Researcher: The target is the tRNA methyltransferase TrmO from Synergistales: MSGLWEISPIGKVLSPIKEPVKPDLFQNVRCSVEIYPEFKEGLLGLEEEKEVLVMFLFHLNIEISPLLVHPRGDISRPLRGVFATCSPTRPNSIGTNRCRLIALRNSYIDLIGLEAIDGTPVIDIKPFSCLDPRYDAEVKDLI

The starting minibinder is: GTPEQERALEEGARDMAARALDLYLADGETPEQVFEVFPEFARSIADLTGYEFPDDDQEAALRAFARRIHDEVLAER

Predicted complex (target, then binder):
Amino acid sequence: MSGLWEISPIGKVLSPIKEPVKPDLFQNVRCSVEIYPEFKEGLLGLEEEKEVLVMFLFHLNIEISPLLVHPRGDISRPLRGVFATCSPTRPNSIGTNRCRLIALRNSYIDLIGLEAIDGTPVIDIKPFSCLDPRYDAEVKDLI
Amino acid sequence: GTPEQERALEEGARDMAARALDLYLADGETPEQVFEVFPEFARSIADLTGYEFPDDDQEAALRAFARRIHDEVLAER
């Protein structure tokens, strides 16, 4: 009766950051995402985009995923529903990040600002323009 | 920077160079193509460790550091 679905990574992160750190330390860090061979054709045309949304797994989380959390882990703050936060401790442990797309190089996507440590499984990539139609319109107007 | 920051930079940069060379060369890149991106990895590591080069020209010092690490690690291959 539970609808369990399997999700396979499409790639993994290559980053100088090997352990969890504060999010602001990722802001200017360059990393690469390896795209596995069976998914490489899916990159066609992505080089035209300036920013992407990267979806990944917080694969090192081993805790039970609560539905109520204290924001920023600060127990002095009122509880909030996990979906009203960006807590990495959440059902299915899916993280998302808006990143600057620097380059596509064969099997690799070079990014800045991906808030994921080395070895993190990547499950999807979307052009950020799909999420913000006004962003795409503004970029076209600036040309 | 401090001796501890310098050691962390050296170790992190060598690890990253080894991984980048192993992975990108296997993906068909040349050593010089790998070097086109390696200075930015080194910059990220320097920022993460807090290391500041003693030189006035930080960009030139970073590039020289990155070139040395890249070439040393490549030679070990």

Modeller: All structures and binding effects here are computed estimates, still to be confirmed by experiment.

Researcher: Binder Met16, in helix 1, rests against target Leu14, Ser15 and Pro16, and Val37, in helix 2, against target Arg105. What is your verdict on Met16Arg/Val37Asp: a help, a hindrance, or neither?

Modeller: A large predicted hindrance. No reliable binding arrangement emerges. Charged groups may substitute poorly for nonpolar packing, though either replacement could be responsible.

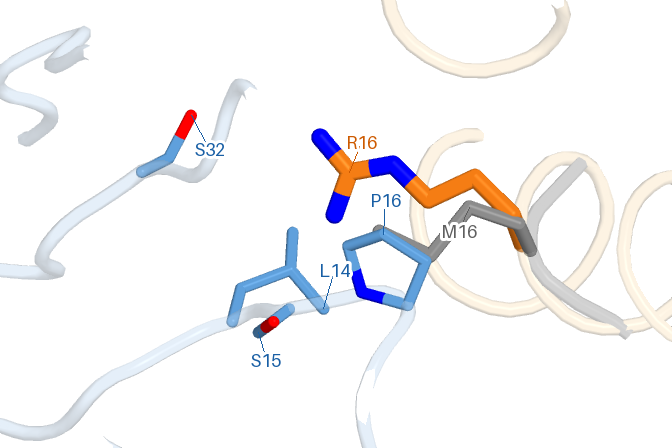
Met16Arg is overlaid on the earlier pose, with the old side chain gray, the new one orange, and target Leu14, Ser15, Pro16 and Ser32 blue. Dashes in these pictures mark polar contacts in a single prediction; the description keeps to bonds found in a majority of the models.

Researcher: Binder Tyr24, in helix 1, touches target Leu14, Arg105 and Tyr108 and hydrogen-bonds to Ser32 and Arg105. Is Tyr24Asn enhancing, neutral, or detrimental?

Modeller: Strongly detrimental to predicted affinity. The binder's placement becomes uncertain, probably because the small, polar asparagine cannot cover the surface that the ring does.

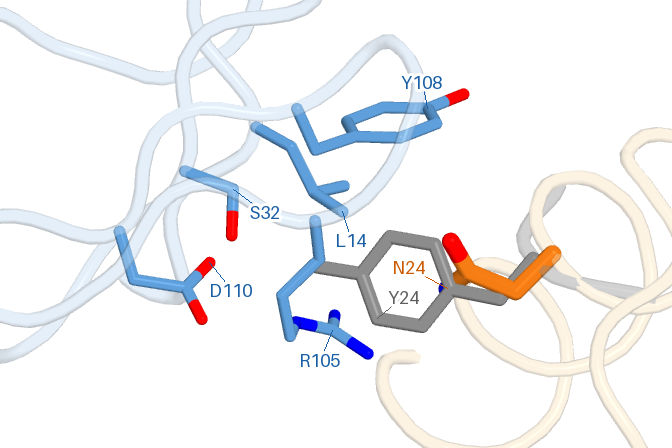
Tyr24Asn is overlaid on the earlier pose beside target Leu14, Ser32, Arg105 and Tyr108.

Researcher: Binder Met16 covers target Leu14 through Pro16, while Glu40, in helix 2, lies against target Arg30. Does Met16Phe/Glu40Arg favour or disfavour binding?

Modeller: It heavily disfavours modelled binding, leaving no convincing complex. A rigid ring may fit worse than flexible methionine, or the new arginine may repel target Arg30.

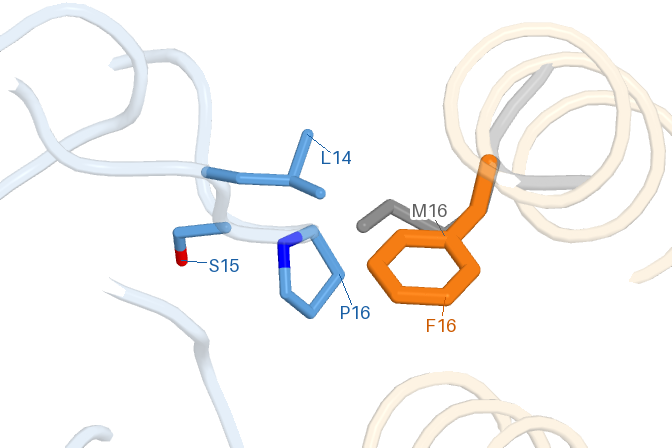
Met16Phe is overlaid on the earlier pose beside target Leu14, Ser15 and Pro16.

Researcher: Binder Ala20, in helix 1, has no lasting target contact. Does Ala20Gln gain or lose affinity?

Modeller: It gains predicted affinity and becomes the working design. Glutamine only grazes target Leu14, and binder Phe41 loses touch with target Pro16, so the contacts don't explain the gain.

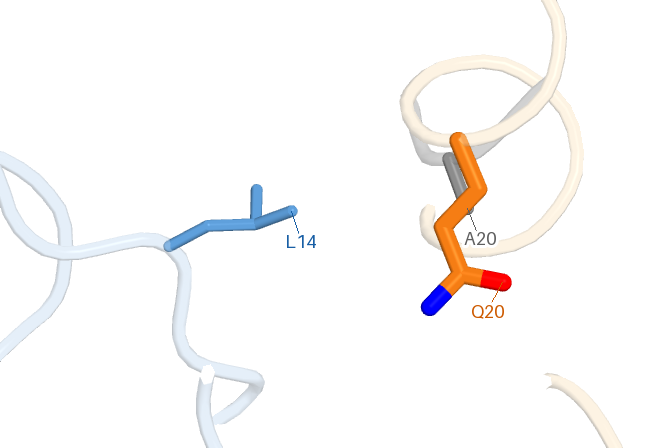
Ala20Gln is shown with target Leu14.

Researcher: Binder Tyr24 both packs against the target and hydrogen-bonds to its Ser32 and Arg105. Does Tyr24Phe improve binding, or is it a liability?

Modeller: It improves predicted binding and is kept. The hydrogen bonds go, but the ring still meets target Leu14, Arg105 and Tyr108. Together with the asparagine result, this suggests that the ring is what matters. The hydroxyl's bonds may not repay the cost of taking it out of water.

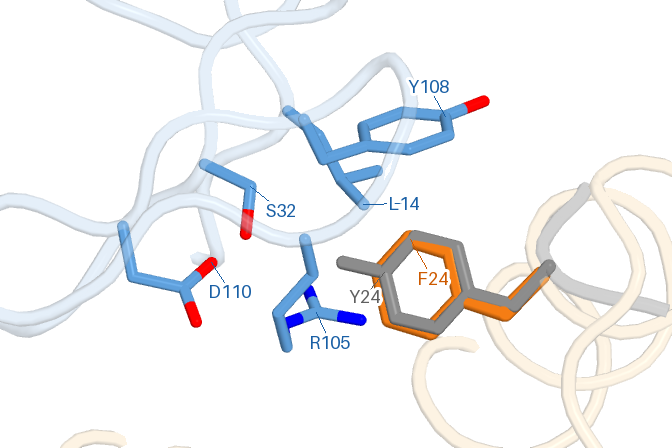
Tyr24Phe is shown with target Leu14, Ser32, Arg105 and Tyr108.

Researcher: Binder Arg19, in helix 1, touches target Leu14 and pairs with Asp118, near the similarly charged Lys18. Binder loop residue Glu29 pairs with target Arg105. Is Arg19Leu/Glu29Arg a help or a hindrance?

Modeller: A major hindrance in the prediction, with no dependable placement. Both salt-bridging side chains are gone, and the new arginine probably faces a positive charge.

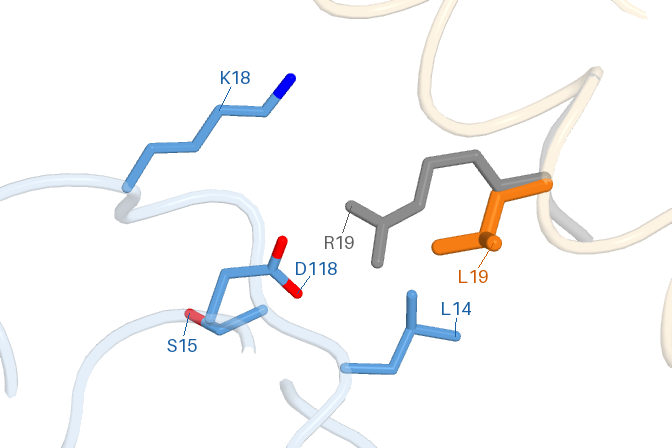
Arg19Leu is overlaid on the earlier pose beside target Leu14, Lys18 and Asp118.

Researcher: In binder helix 2, Phe41 contacts target Arg30 and Cys31, and Ile45 contacts target Pro16. How would you classify Phe41Tyr/Ile45Val?

Modeller: Highly detrimental to computed affinity. Both new residues touch target Pro16, and tyrosine keeps the ring's contacts while adding hydrogen bonds to target Cys31, Ser32 and Asp110. The contacts don't account for the loss, although burying a hydroxyl or shortening the isoleucine could be costly.

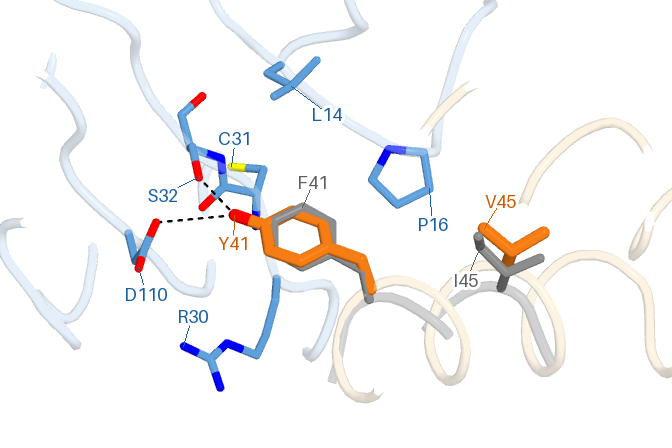
Phe41Tyr/Ile45Val is shown with target Pro16, Arg30, Cys31, Ser32 and Asp110.

Researcher: Binder Leu23, in helix 1, leans on target Leu14. Does Leu23Ile favour or disfavour binding?

Modeller: It strongly disfavours predicted binding. Isoleucine meets target Tyr108 instead. Despite new contacts elsewhere, binder Phe24 loses target Leu14, and binder Asp27 loses backbone hydrogen bonds with target Asn106 and Ser107. Branching nearer the backbone may upset the neighbours' fit.

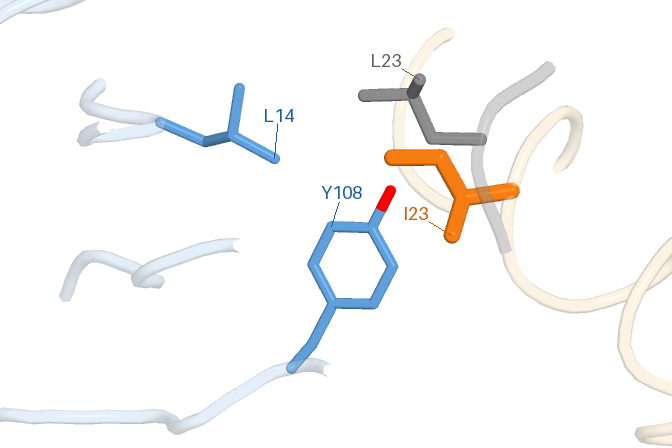
Leu23Ile is shown with target Leu14 and Tyr108.

Researcher: Binder Phe24 sits against target Leu14, Arg105 and Tyr108, and binder Glu29 pairs with that arginine. Does Phe24Leu/Glu29Trp gain or lose affinity?

Modeller: It loses much of its predicted affinity, and the complex is poorly defined. Removing the ring at 24, the charge at 29, or both could explain that.

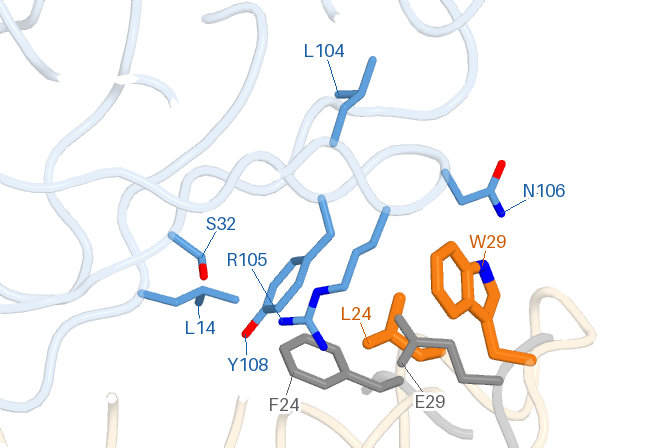
Phe24Leu/Glu29Trp is shown with target Leu14, Arg105 and Tyr108.

Researcher: Binder Asp27, in helix 1, hydrogen-bonds with target Asn106 and Ser107 and touches Tyr108. Does Asp27Tyr/Glu29Tyr, which also removes the salt bridge to target Arg105, improve binding, or is it a liability?

Modeller: It's a predicted liability. The binder docks differently, with Tyr27 against target Leu14 and Tyr108. Binder Tyr29 touches target Arg30, Arg105 and Asp110 and hydrogen-bonds to Ser32 and Asp110. These contacts apparently cannot make up for those of the acids.

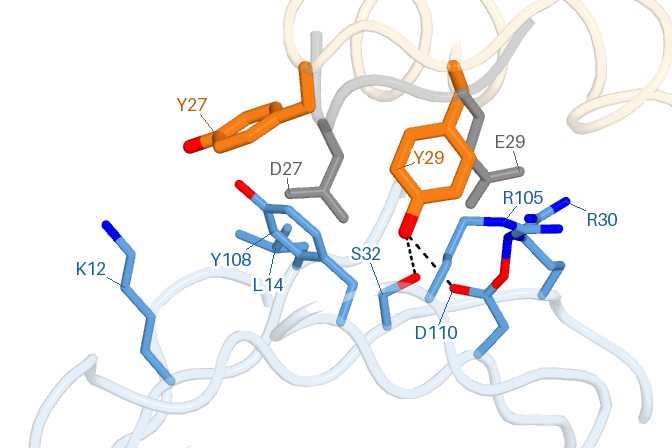
Asp27Tyr/Glu29Tyr is shown with the old binder overlaid on the new pose, beside target Leu14, Arg30, Arg105 and Tyr108.

Researcher: Binder Gly12, in helix 1, has no stable contact, while Val37 touches target Arg105. What is your verdict on Gly12Glu/Val37Thr?

Modeller: A help to modelled binding, so both enter the working design. Glutamate forms a salt bridge with target Lys18, and threonine, about valine's size, hydrogen-bonds to target Arg105. Each plausibly suits its positive partner, but their contributions aren't separated.

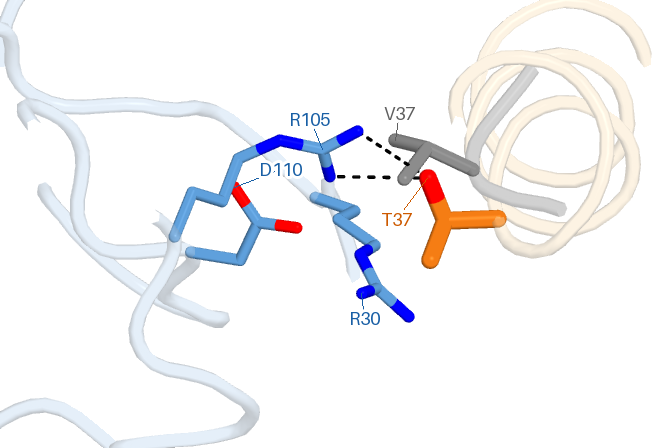
Val37Thr is shown with target Arg30, Arg105 and Asp110.

Researcher: Binder Pro31, in helix 2, makes no regular contact with the target. Is Pro31Leu enhancing, neutral, or detrimental?

Modeller: Severely detrimental in the prediction, with no trustworthy binding mode. Contacts offer no explanation, but proline may help start the helix and hold the binder's shape.

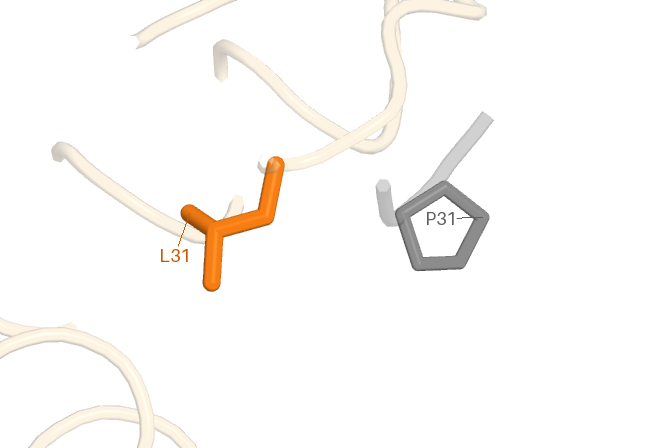
Pro31Leu is overlaid on the earlier pose, with no target residue near enough to draw.

Researcher: Returning to binder Leu23, against target Leu14, does Leu23Asp favour or disfavour binding?

Modeller: It greatly disfavours computed binding. Aspartate only brushes target Leu14 and Tyr108. Binder Arg19 and Phe24 lose that leucine, and binder Thr37 loses its bond to target Arg105. Since isoleucine also fares badly, this site seems to need leucine's shape as well as its nonpolar character.

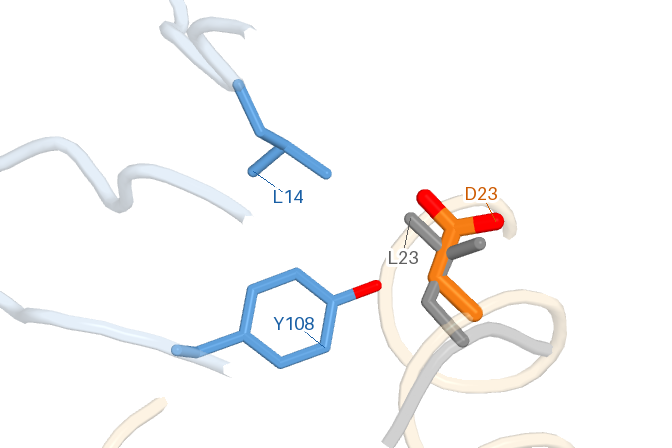
Leu23Asp is shown with target Leu14 and Tyr108.

Researcher: Neither Asp47 nor Thr49, in binder helix 2, consistently reaches the target. Does Asp47Leu/Thr49Val gain or lose affinity?

Modeller: It is predicted to lose a great deal. Neither new residue engages, but the binder shifts, its Arg19 leaving target Leu14 and its Asp27 losing packing against target Asn106 and Ser107. The effect appears indirect.

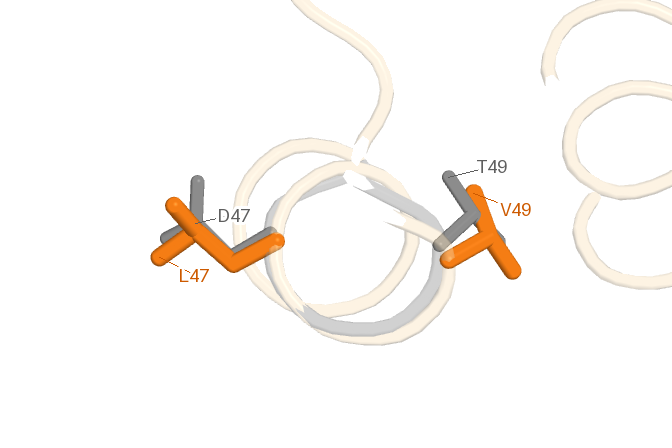
Asp47Leu/Thr49Val is shown with the old binder overlaid on the new pose and no target residue near enough to draw.

Researcher: Binder Asp15, in helix 1, forms a salt bridge with target Lys18, whereas binder Pro31 has no steady partner. Is Asp15Glu/Pro31Leu an improvement or a liability?

Modeller: A serious predicted liability, with no clear docking position. Pro31Leu does this alone, so the step says little about Asp15Glu.

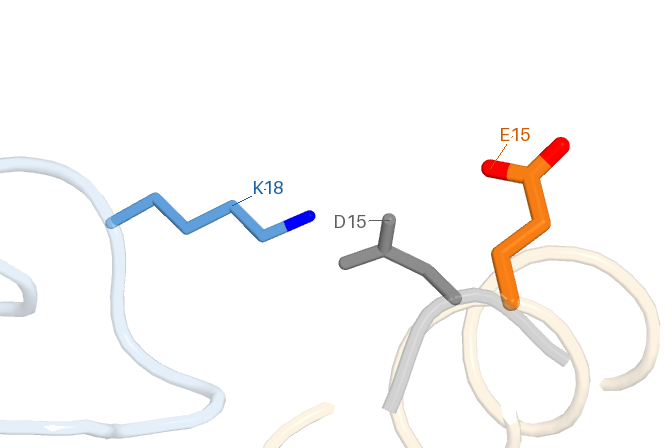
Asp15Glu is overlaid on the earlier pose beside target Lys18.

Researcher: Asp15Glu/Asp55Gly changes that same partner of target Lys18, plus a binder loop residue without lasting target contact. A help, a hindrance, or neither?

Modeller: A large hindrance to expected binding. The salt bridge survives and glycine stays unengaged, while binder Met16 loses target Ser15. That hardly explains the drop; a longer acid or a looser loop might contribute.

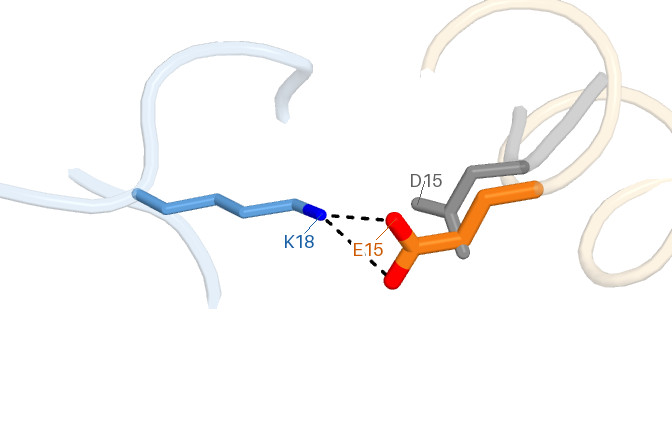
Asp15Glu is shown with target Lys18.

Researcher: Pro39 and Asp47, in binder helix 2, both lack stable target contacts. How would you classify Pro39Val/Asp47Leu?

Modeller: Enhancing for predicted affinity, and both are kept. Leucine meets target Asn28, and binder Phe41 gains target Leu14 and Pro16, though helix 1 loses some packing. Valine doesn't engage the target, but removing a proline within the helix may let it sit better. The earlier loss with Asp47Leu may therefore stem from Thr49Val, unless leucine needs Val39 alongside it.

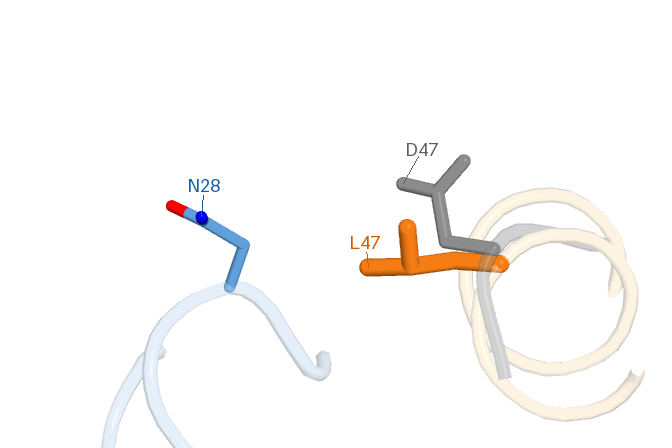
Asp47Leu is shown with target Asn28.

Researcher: Binder Gln20 grazes target Leu14, and binder Leu47 rests on target Asn28. Does Gln20Arg/Leu47Met favour or disfavour binding?

Modeller: It sharply disfavours modelled binding. The new arginine sits near target Arg105, and methionine only skims target Leu25 and Val29. Binder Phe41 and Leu48 lose target Leu14 and Val29, respectively. Charge repulsion and looser packing are both plausible causes.

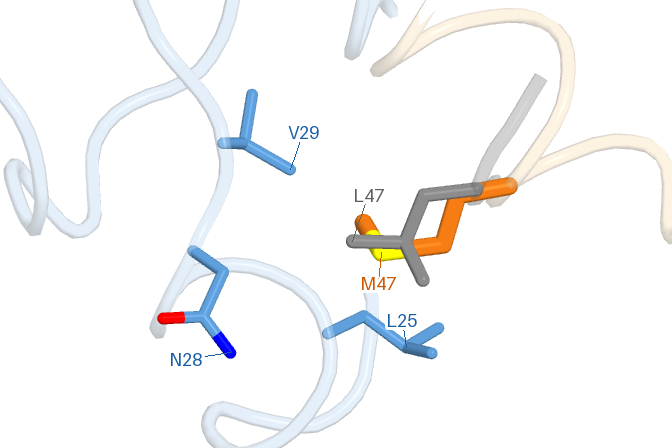
Leu47Met is shown with target Leu25, Asn28 and Val29.

Researcher: Which design comes out best?

Modeller: The one carrying Gly12Glu/Ala20Gln/Tyr24Phe/Val37Thr/Pro39Val/Asp47Leu. Its interface is confidently modelled, and its predicted binding is far better than the starting design's.

Its sequence is: GTPEQERALEEEARDMAARQLDLFLADGETPEQVFETFVEFARSIALLTGYEFPDDDQEAALRAFARRIHDEVLAER

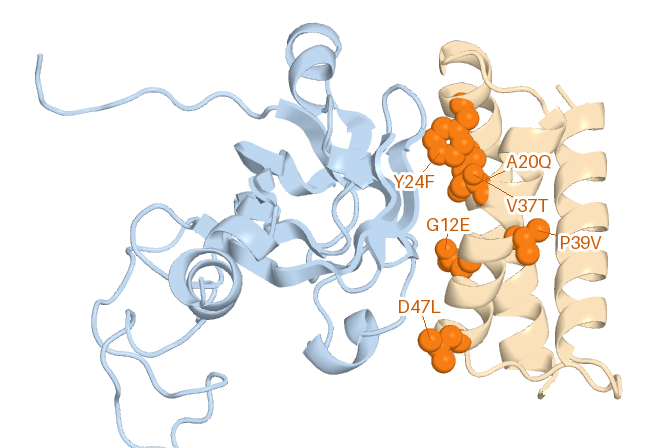
The final complex shows the target in pale blue and the binder in pale orange, with changed side chains as orange spheres.

Researcher: What does this target want from a binder?

Modeller: The predictions favour a nonpolar centre over target Leu14 and Pro16, supplied by binder Met16, Leu23, Phe24, Phe41, Ile45 and Leu48. The clearest evidence is for leucine at 23 and an aromatic ring without a hydroxyl at 24.

Around that centre, they favour complementary charges: binder Glu12 and Asp15 for target Lys18, binder Arg19 for target Asp118, and binder Glu29 for target Arg105. Binder Asp27 hydrogen-bonds to target Asn106 and Ser107, and binder Ser44 to the backbone of target Arg30. In the binder, Gln20 and Pro31 are also favoured, while Thr37, Val39 and Leu47, like Glu12, have support only from paired replacements.

The predictions argue against reshaping the central nonpolar side chains, placing positive charge near the target's arginines, or assuming that more hydrogen bonds mean a better design. Even positions that don't touch the target deserve caution, since they may hold the helices in place.